User: The target is the head-tail adaptor protein.

Target sequence: MWSDVLYLLEEIESLDELNRPHYSYKETKVYANKISVKRSEFYQAQAAGFKPEKSFEIRTIEFDEDKHTKVKYKDVTYKILRSYEVNSEITEIVLTGLNNNHEQQ

Starting minibinder sequence: QEEFDASYEEMERIFARNPARDLRRELRNLRRMGASPEELARVTRVFFAMYRQYLRRKRRRQQ

Predicted starting complex, target first:
Amino acid sequence: MWSDVLYLLEEIESLDELNRPHYSYKETKVYANKISVKRSEFYQAQAAGFKPEKSFEIRTIEFDEDKHTKVKYKDVTYKILRSYEVNSEITEIVLTGLNNNHEQQ
Amino acid sequence: QEEFDASYEEMERIFARNPARDLRRELRNLRRMGASPEELARVTRVFFAMYRQYLRRKRRRQQ
């Protein structure tokens, strides 16, 4: 049941009068299914020092892997570690926390 | 030799299409997220170890 809400975050760059970049996020609300993190994701992510924390199914047409780099879920922001287009309708995404890169404090 | 506790269906999802391209995309993303060259090398080794296990399972299922 598509009962979870996520906000897909796209970083938007704009330049001021001095050509200095400023960044903001465009949020897109999507409905999702929470799913278990697959075992295969754990092995690959752990080798790189990331911990996969959550995984979701979302609609493929709503996702652009070149634009959406983060997700907000229940007011917590996550990085998108990986995405898989399962078919033309369903894409799986794997999320990791912002502060657990390389598992350092 | 190495054995990963992942289903054949999981591995087929990863490896049945274009594993070389998918690995390159993964490594690019991990570098942007701060992975070191050593970590990227480990990811590559794990990826191919899982790929070899997938190929062994696939061959067995076709017998």

Expert: All structures and binding effects here are computed, not measured.

User: What happens with phenylalanine 4 to tryptophan, arginine 13 to glutamine, arginine 42 to phenylalanine and phenylalanine 47 to histidine in the binder?

Expert: The original residues meet, respectively, the target's Tyr43, Tyr84 and Glu92, the Ala47 backbone, and marginally Gln44. This variant is predicted to bind far worse, so the start remains the reference. No reliable pose emerges, and no single substitution can be blamed.

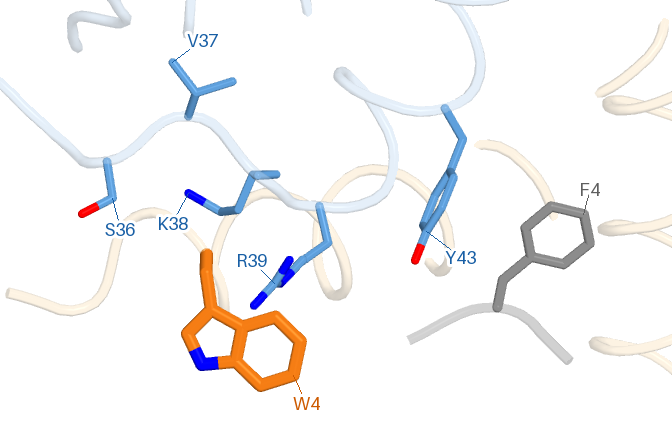
Phenylalanine 4 to tryptophan, overlaid on the earlier pose, with the old side chain gray, the new orange, and target residues including Tyr43 blue. Dashes in these pictures mark polar contacts in a single prediction; the description keeps to bonds found in a majority of the models.

User: What about arginine 13 to leucine, isoleucine 14 to leucine, alanine 35 to glycine and valine 46 to alanine?

Expert: Arg13 pairs with target Glu92, Ile14 and Ala35 graze the surface, and Val46 rests on target Tyr43 and Gln44. The calculation strongly disfavors this set. Its placement is too uncertain to show why.

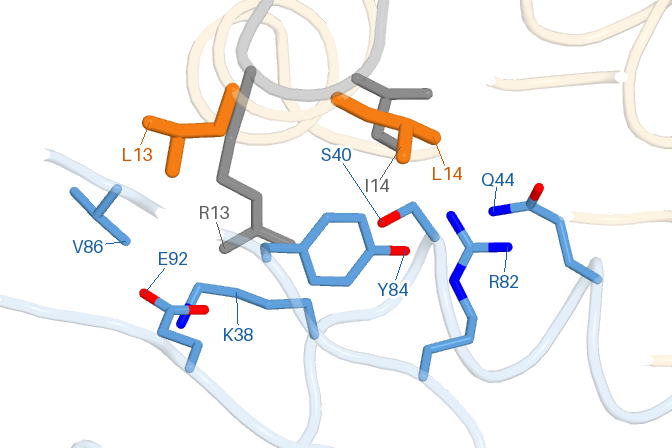
Arginine 13 and isoleucine 14 to leucine, overlaid on the earlier pose near target Tyr84 and Glu92.

User: And glutamate 26 to lysine, alanine 35 to glycine, serine 36 to asparagine and arginine 42 to lysine?

Expert: Glu26 forms a salt bridge with target Arg82, Arg42 bonds to target Ala47, and the other two make little contact. The combination is expected to hurt greatly. Lys26 might repel Arg82, but there is no dependable pose to check.

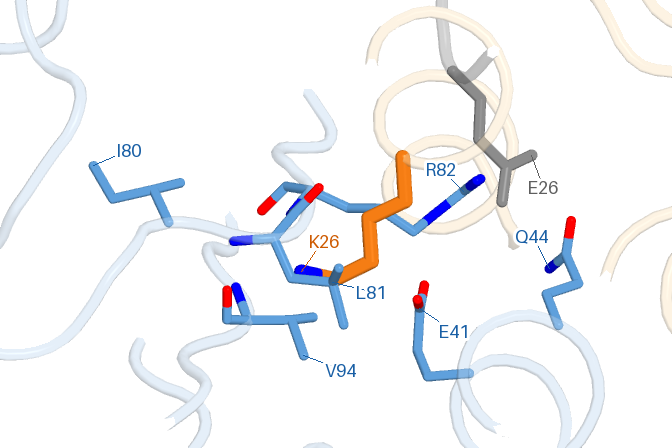
Glutamate 26 to lysine, overlaid on the earlier pose near target Arg82.

User: How does glutamate 26 to phenylalanine fare alone?

Expert: It removes that salt bridge from helix 2. The variant is predicted to bind better and becomes the reference. Phe26 lies against target Gln44, Leu81 and Arg82, and binder Ile14 reaches target Tyr84, so broader packing probably outweighs the lost charge pair.

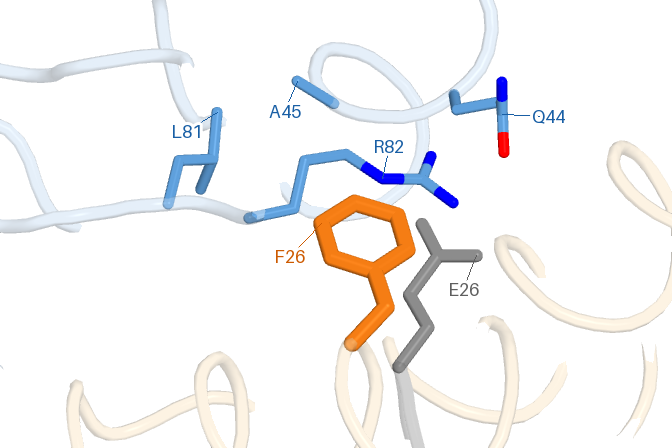
Glutamate 26 to phenylalanine beside target Gln44, Leu81 and Arg82.

User: What does valine 43 to threonine do?

Expert: Val43, in helix 3, covers target Ala47 and Ala48. Predicted binding is about unchanged, and valine stays. Threonine hydrogen-bonds to the Ala48 backbone, perhaps offsetting reduced nonpolar contact.

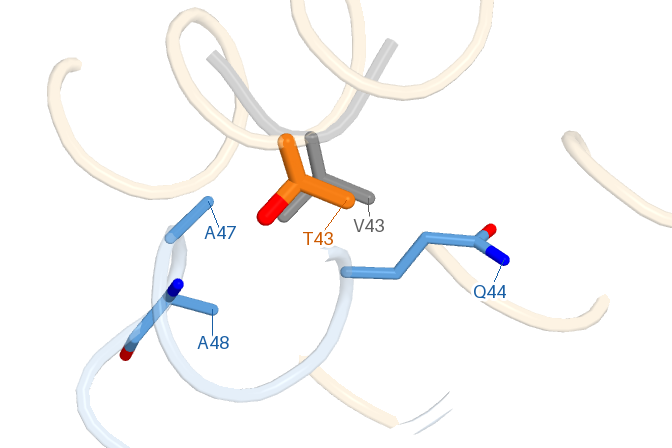
Valine 43 to threonine beside target Ala47 and Ala48.

User: What of glutamine 1 to leucine, glutamate 10 to tyrosine, phenylalanine 26 to tyrosine and glutamate 39 to glutamine?

Expert: Gln1 has no stable partner, Glu10 bonds to target Ser40, Phe26 packs as described, and Glu39 meets target Ala48 and His102. The modelled interaction gets weaker. Tyr10, Tyr26 and Gln39 bond to target Glu41, Ala45 and Ala48 respectively. Losing the Ser40 bonds may cost more than these supply.

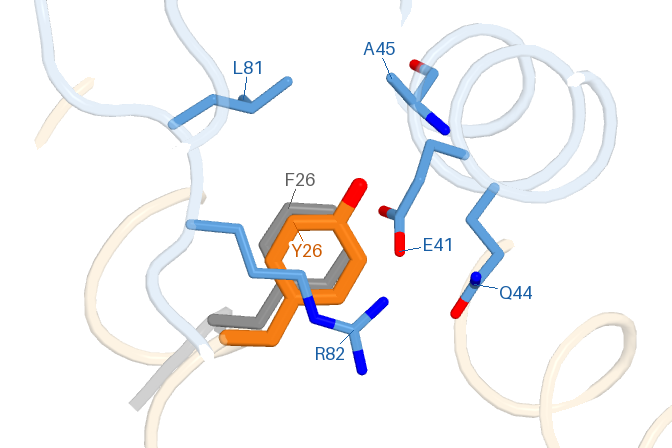
Phenylalanine 26 to tyrosine near target Gln44, Ala45 and Arg82.

User: And glutamine 1 to glutamate, glutamate 10 to proline, leucine 30 to valine and glutamate 39 to lysine?

Expert: Leu30 sits on target Ala48 and Phe50, and the others start as just described. This set is predicted to impair binding. Val30 keeps those partners and Lys39 reaches target Gly49, but Pro10 loses contact and the pose shifts. Proline may unsettle helix 1, though its effect is not isolated.

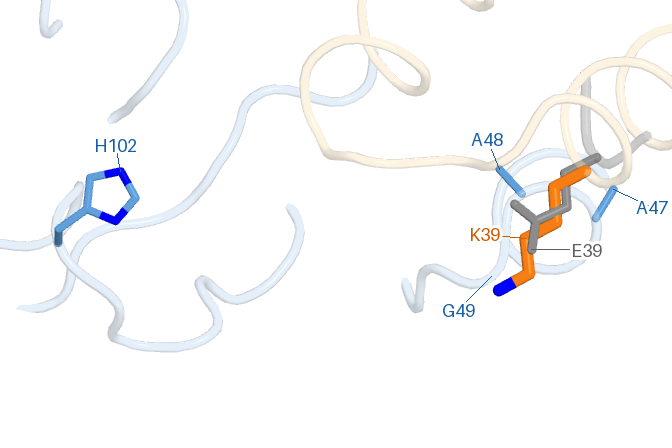
Glutamate 39 to lysine near target Ala48, Gly49 and His102.

User: What about just glutamate 10 to aspartate?

Expert: Glu10 lies against target Lys38 and bonds to Ser40. Shortening it is expected to help, and Asp10 joins the reference. It keeps the Ser40 bonds and adds the target's Arg39 backbone, suggesting that the shorter chain positions its carboxylate better.

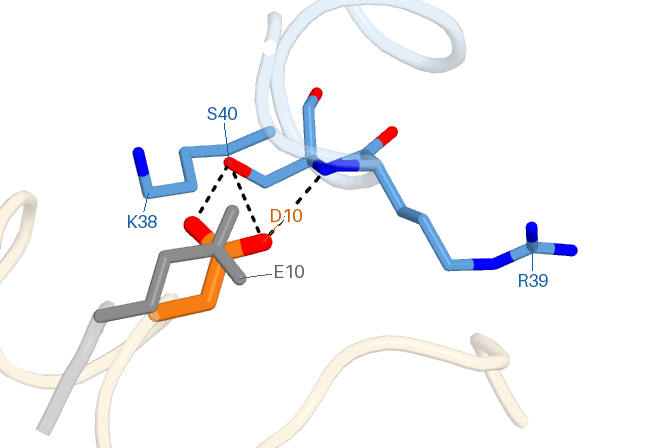
Glutamate 10 to aspartate beside target Lys38, Arg39 and Ser40.

User: How about arginine 25 to asparagine, phenylalanine 26 to asparagine, methionine 33 to leucine and glutamate 39 to glutamine?

Expert: Their target partners are Glu65 for Arg25; Gln44, Leu81 and Arg82 for Phe26; Phe50, Lys79 and Leu81 for Met33; and Ala48 for Glu39. The calculation favors this variant, and all four substitutions enter the reference.

Asn25 hydrogen-bonds to the target's Ser83 backbone, Asn26 to its Gln44 and Arg82, and Gln39 to its Ala48 backbone. Leu33 keeps methionine's partners, while binder Asp22 pairs with Arg82. This polar network may more than replace the ring's packing, but no substitution earns individual credit.

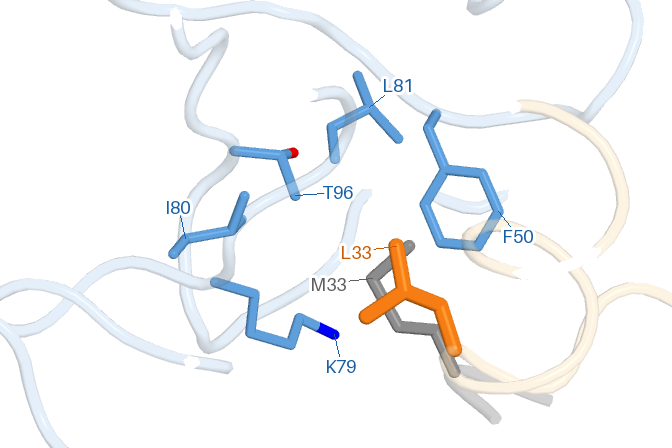
Methionine 33 to leucine beside target Phe50, Lys79 and Leu81.

User: What follows from leucine 33 to lysine?

Expert: Leu33 occupies the target patch of Phe50, Lys79 and Leu81. The modelled interaction gets much weaker. Lysine bonds to the target's Ile80 backbone but gives up the packing, probably because a charge suits this greasy surface poorly.

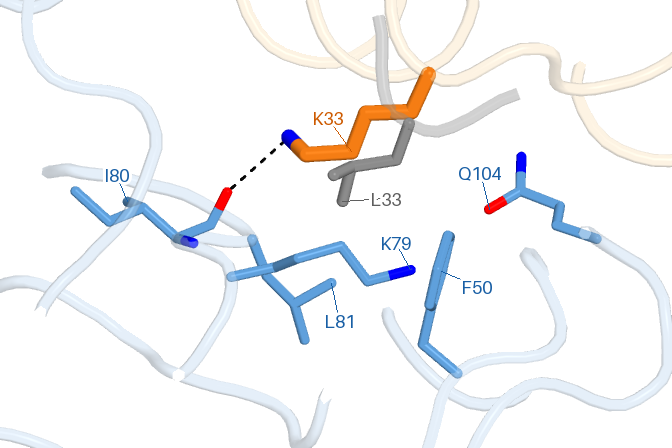
Leucine 33 to lysine near target Phe50 and Ile80.

User: And aspartate 10 to glutamate, asparagine 25 to arginine, asparagine 26 to phenylalanine and leucine 33 to phenylalanine?

Expert: The first three currently hydrogen-bond around target Ser40, Ser83 and Arg82, while Leu33 covers the same patch. Binding is predicted to be far worse. The restored residues resume their earlier contacts, Phe33 reaches target Phe50 but misses Leu81, and binder Asp22 loses its salt bridge. Several losses may contribute.

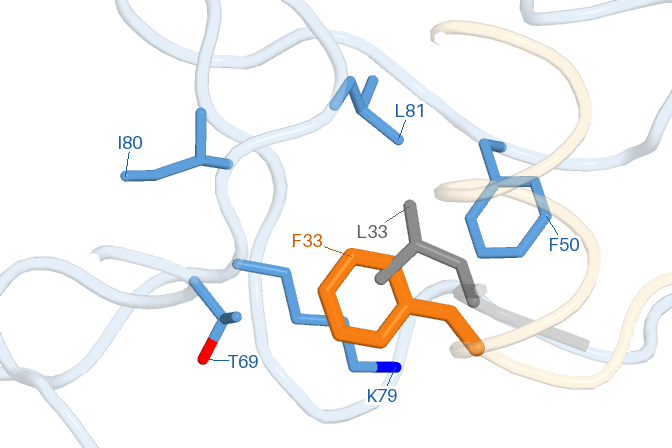
Leucine 33 to phenylalanine near target Phe50, Lys79 and Leu81.

User: What does aspartate 22 to leucine do?

Expert: Asp22, in helix 2, pairs with target Arg82. The substitution is strongly disfavored by the calculation. Leucine only skims target Arg82, Ser83 and Tyr84, apparently surrendering the salt bridge with little in return.

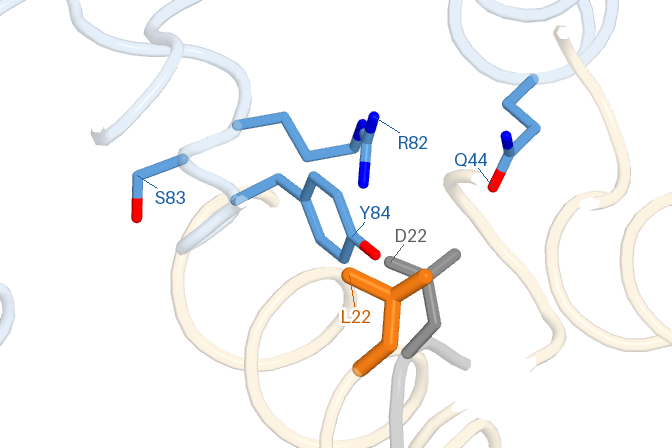
Aspartate 22 to leucine near target Arg82, Ser83 and Tyr84.

User: What about alanine 6 to valine, arginine 17 to tyrosine, aspartate 22 to threonine and methionine 50 to glutamine?

Expert: Ala6 grazes target Arg39 and Ser40, Arg17 bonds to target Tyr84 and Val86, Asp22 holds its salt bridge, and Met50 covers target Ser40, Tyr43 and Gln44. The calculation finds little difference, so the reference stands. Val6 packs against target Tyr43, Tyr17 against target Glu85 and Asn87, and Thr22 against Tyr84. These gains may balance losing the salt bridge, Met50's packing and binder Asp10's hydrogen bonds.

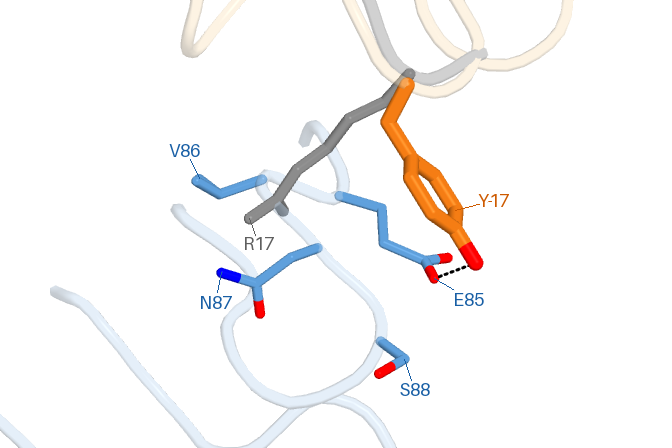
Arginine 17 to tyrosine near target Glu85 and Asn87, with the old binder overlaid on the new pose.

User: And aspartate 10 to glutamate by itself?

Expert: Asp10 bonds to target Arg39 and Ser40. Lengthening it is expected to hurt badly. Glutamate keeps those bonds, but binder Asn25 and Asn26 lose theirs to target Ser83 and Arg82, so the extra length may nudge helix 2 out of register.

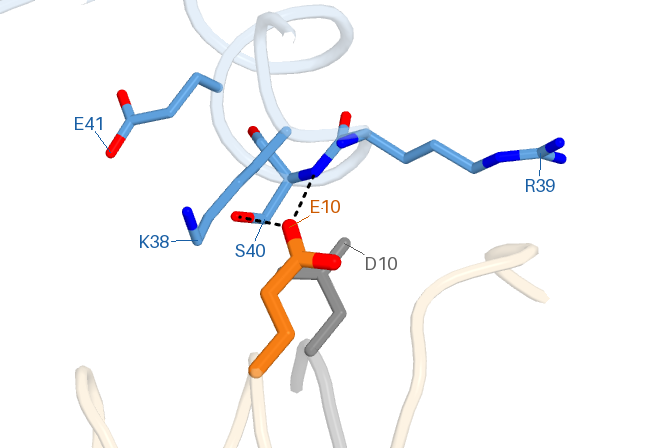
Aspartate 10 to glutamate beside target Arg39 and Ser40.

User: How does phenylalanine 4 to alanine fare?

Expert: Phe4, in the opening loop, leans on target Tyr43. Trimming it is predicted to impair binding. Alanine makes no lasting contact, and binder Asp5 and Met50 also lose Tyr43, suggesting that the ring organizes this corner.

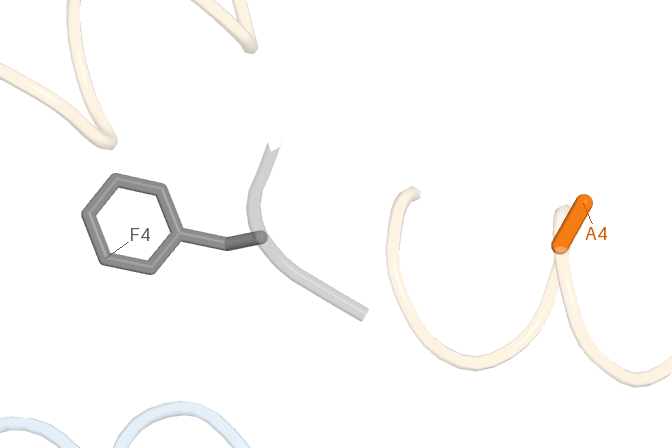
Phenylalanine 4 to alanine, with the old binder overlaid on the new pose.

User: What of phenylalanine 47 to tyrosine?

Expert: Phe47, in helix 3, only brushes target Gln44. Modelled binding stays roughly level, and phenylalanine is kept. Tyrosine packs more fully on Gln44, but binder Asn26 loses its bond to target Arg82, possibly cancelling the gain.

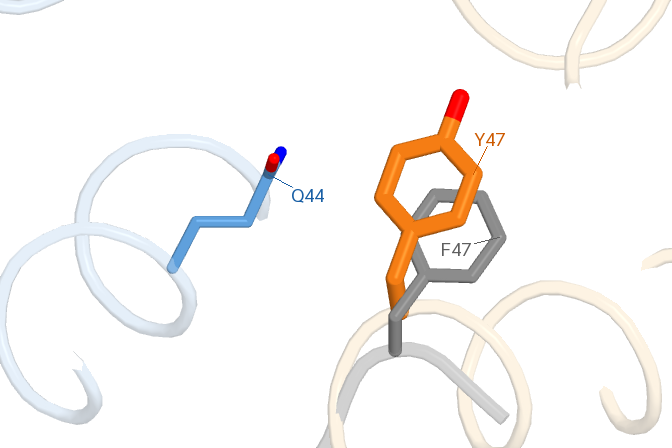
Phenylalanine 47 to tyrosine beside target Gln44.

User: And arginine 13 to tryptophan?

Expert: Arg13, in helix 1, contacts the target's Tyr84 and pairs with its Glu92, close to its like-charged Lys38. The variant is predicted to bind much worse. Tryptophan packs against all three and target Val86, but cannot form the salt bridge. That loss, with the binder's asparagines releasing their bonds to target Ser83 and Arg82, may explain it.

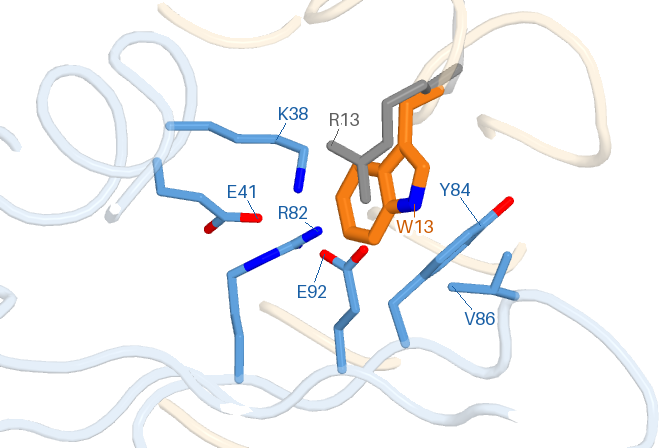
Arginine 13 to tryptophan among target Lys38, Tyr84, Val86 and Glu92.

User: What happens with alanine 35 to tyrosine?

Expert: Ala35, in the loop after helix 2, lightly touches target Phe50. The calculation heavily disfavors the change. Tyrosine reaches target Phe50 and His102, but binder Leu33 and Gln39 lose packing on target Leu81 and Ala48, as though the ring wedges them away.

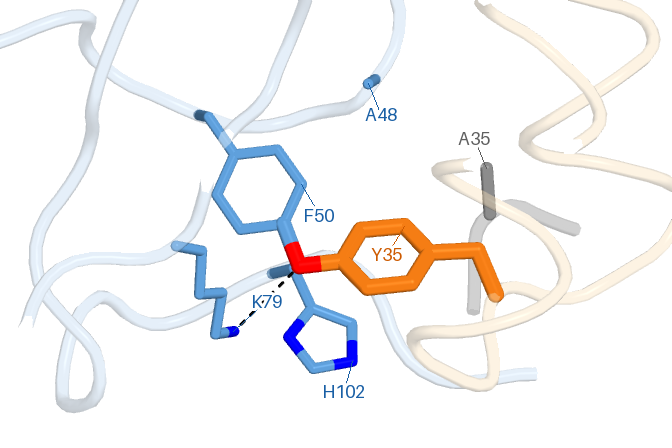
Alanine 35 to tyrosine near target Phe50 and His102.

User: Which design is best overall?

Expert: The current reference is predicted to bind far better than the start. It carries Asp10, Asn25, Asn26, Leu33 and Gln39.

Final sequence: QEEFDASYEDMERIFARNPARDLRNNLRNLRRLGASPEQLARVTRVFFAMYRQYLRRKRRRQQ

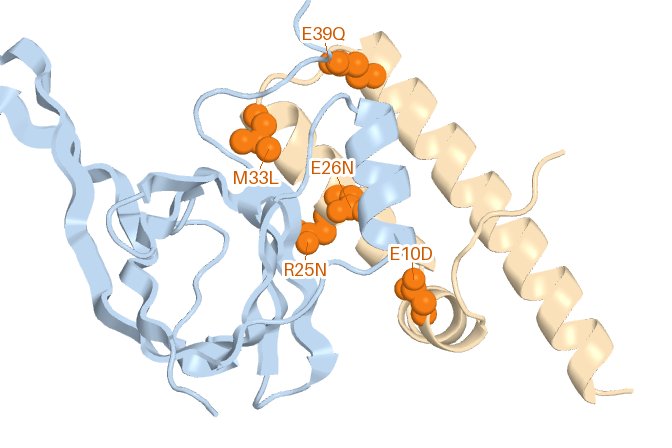
The final complex, with the target pale blue, the binder pale orange and the substituted side chains as orange spheres.

User: What does this target want from a binder?

Expert: The predictions favor well-fitted polar groups: aspartate at binder position 10 for target Arg39 and Ser40, arginine at 13 for target Tyr84 and Glu92, and aspartate at 22 with asparagines at 25 and 26 around target Arg82 and Ser83. They also favor nonpolar cover, with phenylalanine at 4 on target Tyr43 and leucine at 33 on target Phe50 and Leu81. Positions 43 and 47 tolerate a hydroxyl.

They argue against a longer acid at 10, lysine at 33, bulky rings at 13 or 35, and removing the ring at 4 or the salt bridge at 22 without compensation. Added local contact can accompany weaker predicted binding when established contacts elsewhere are lost.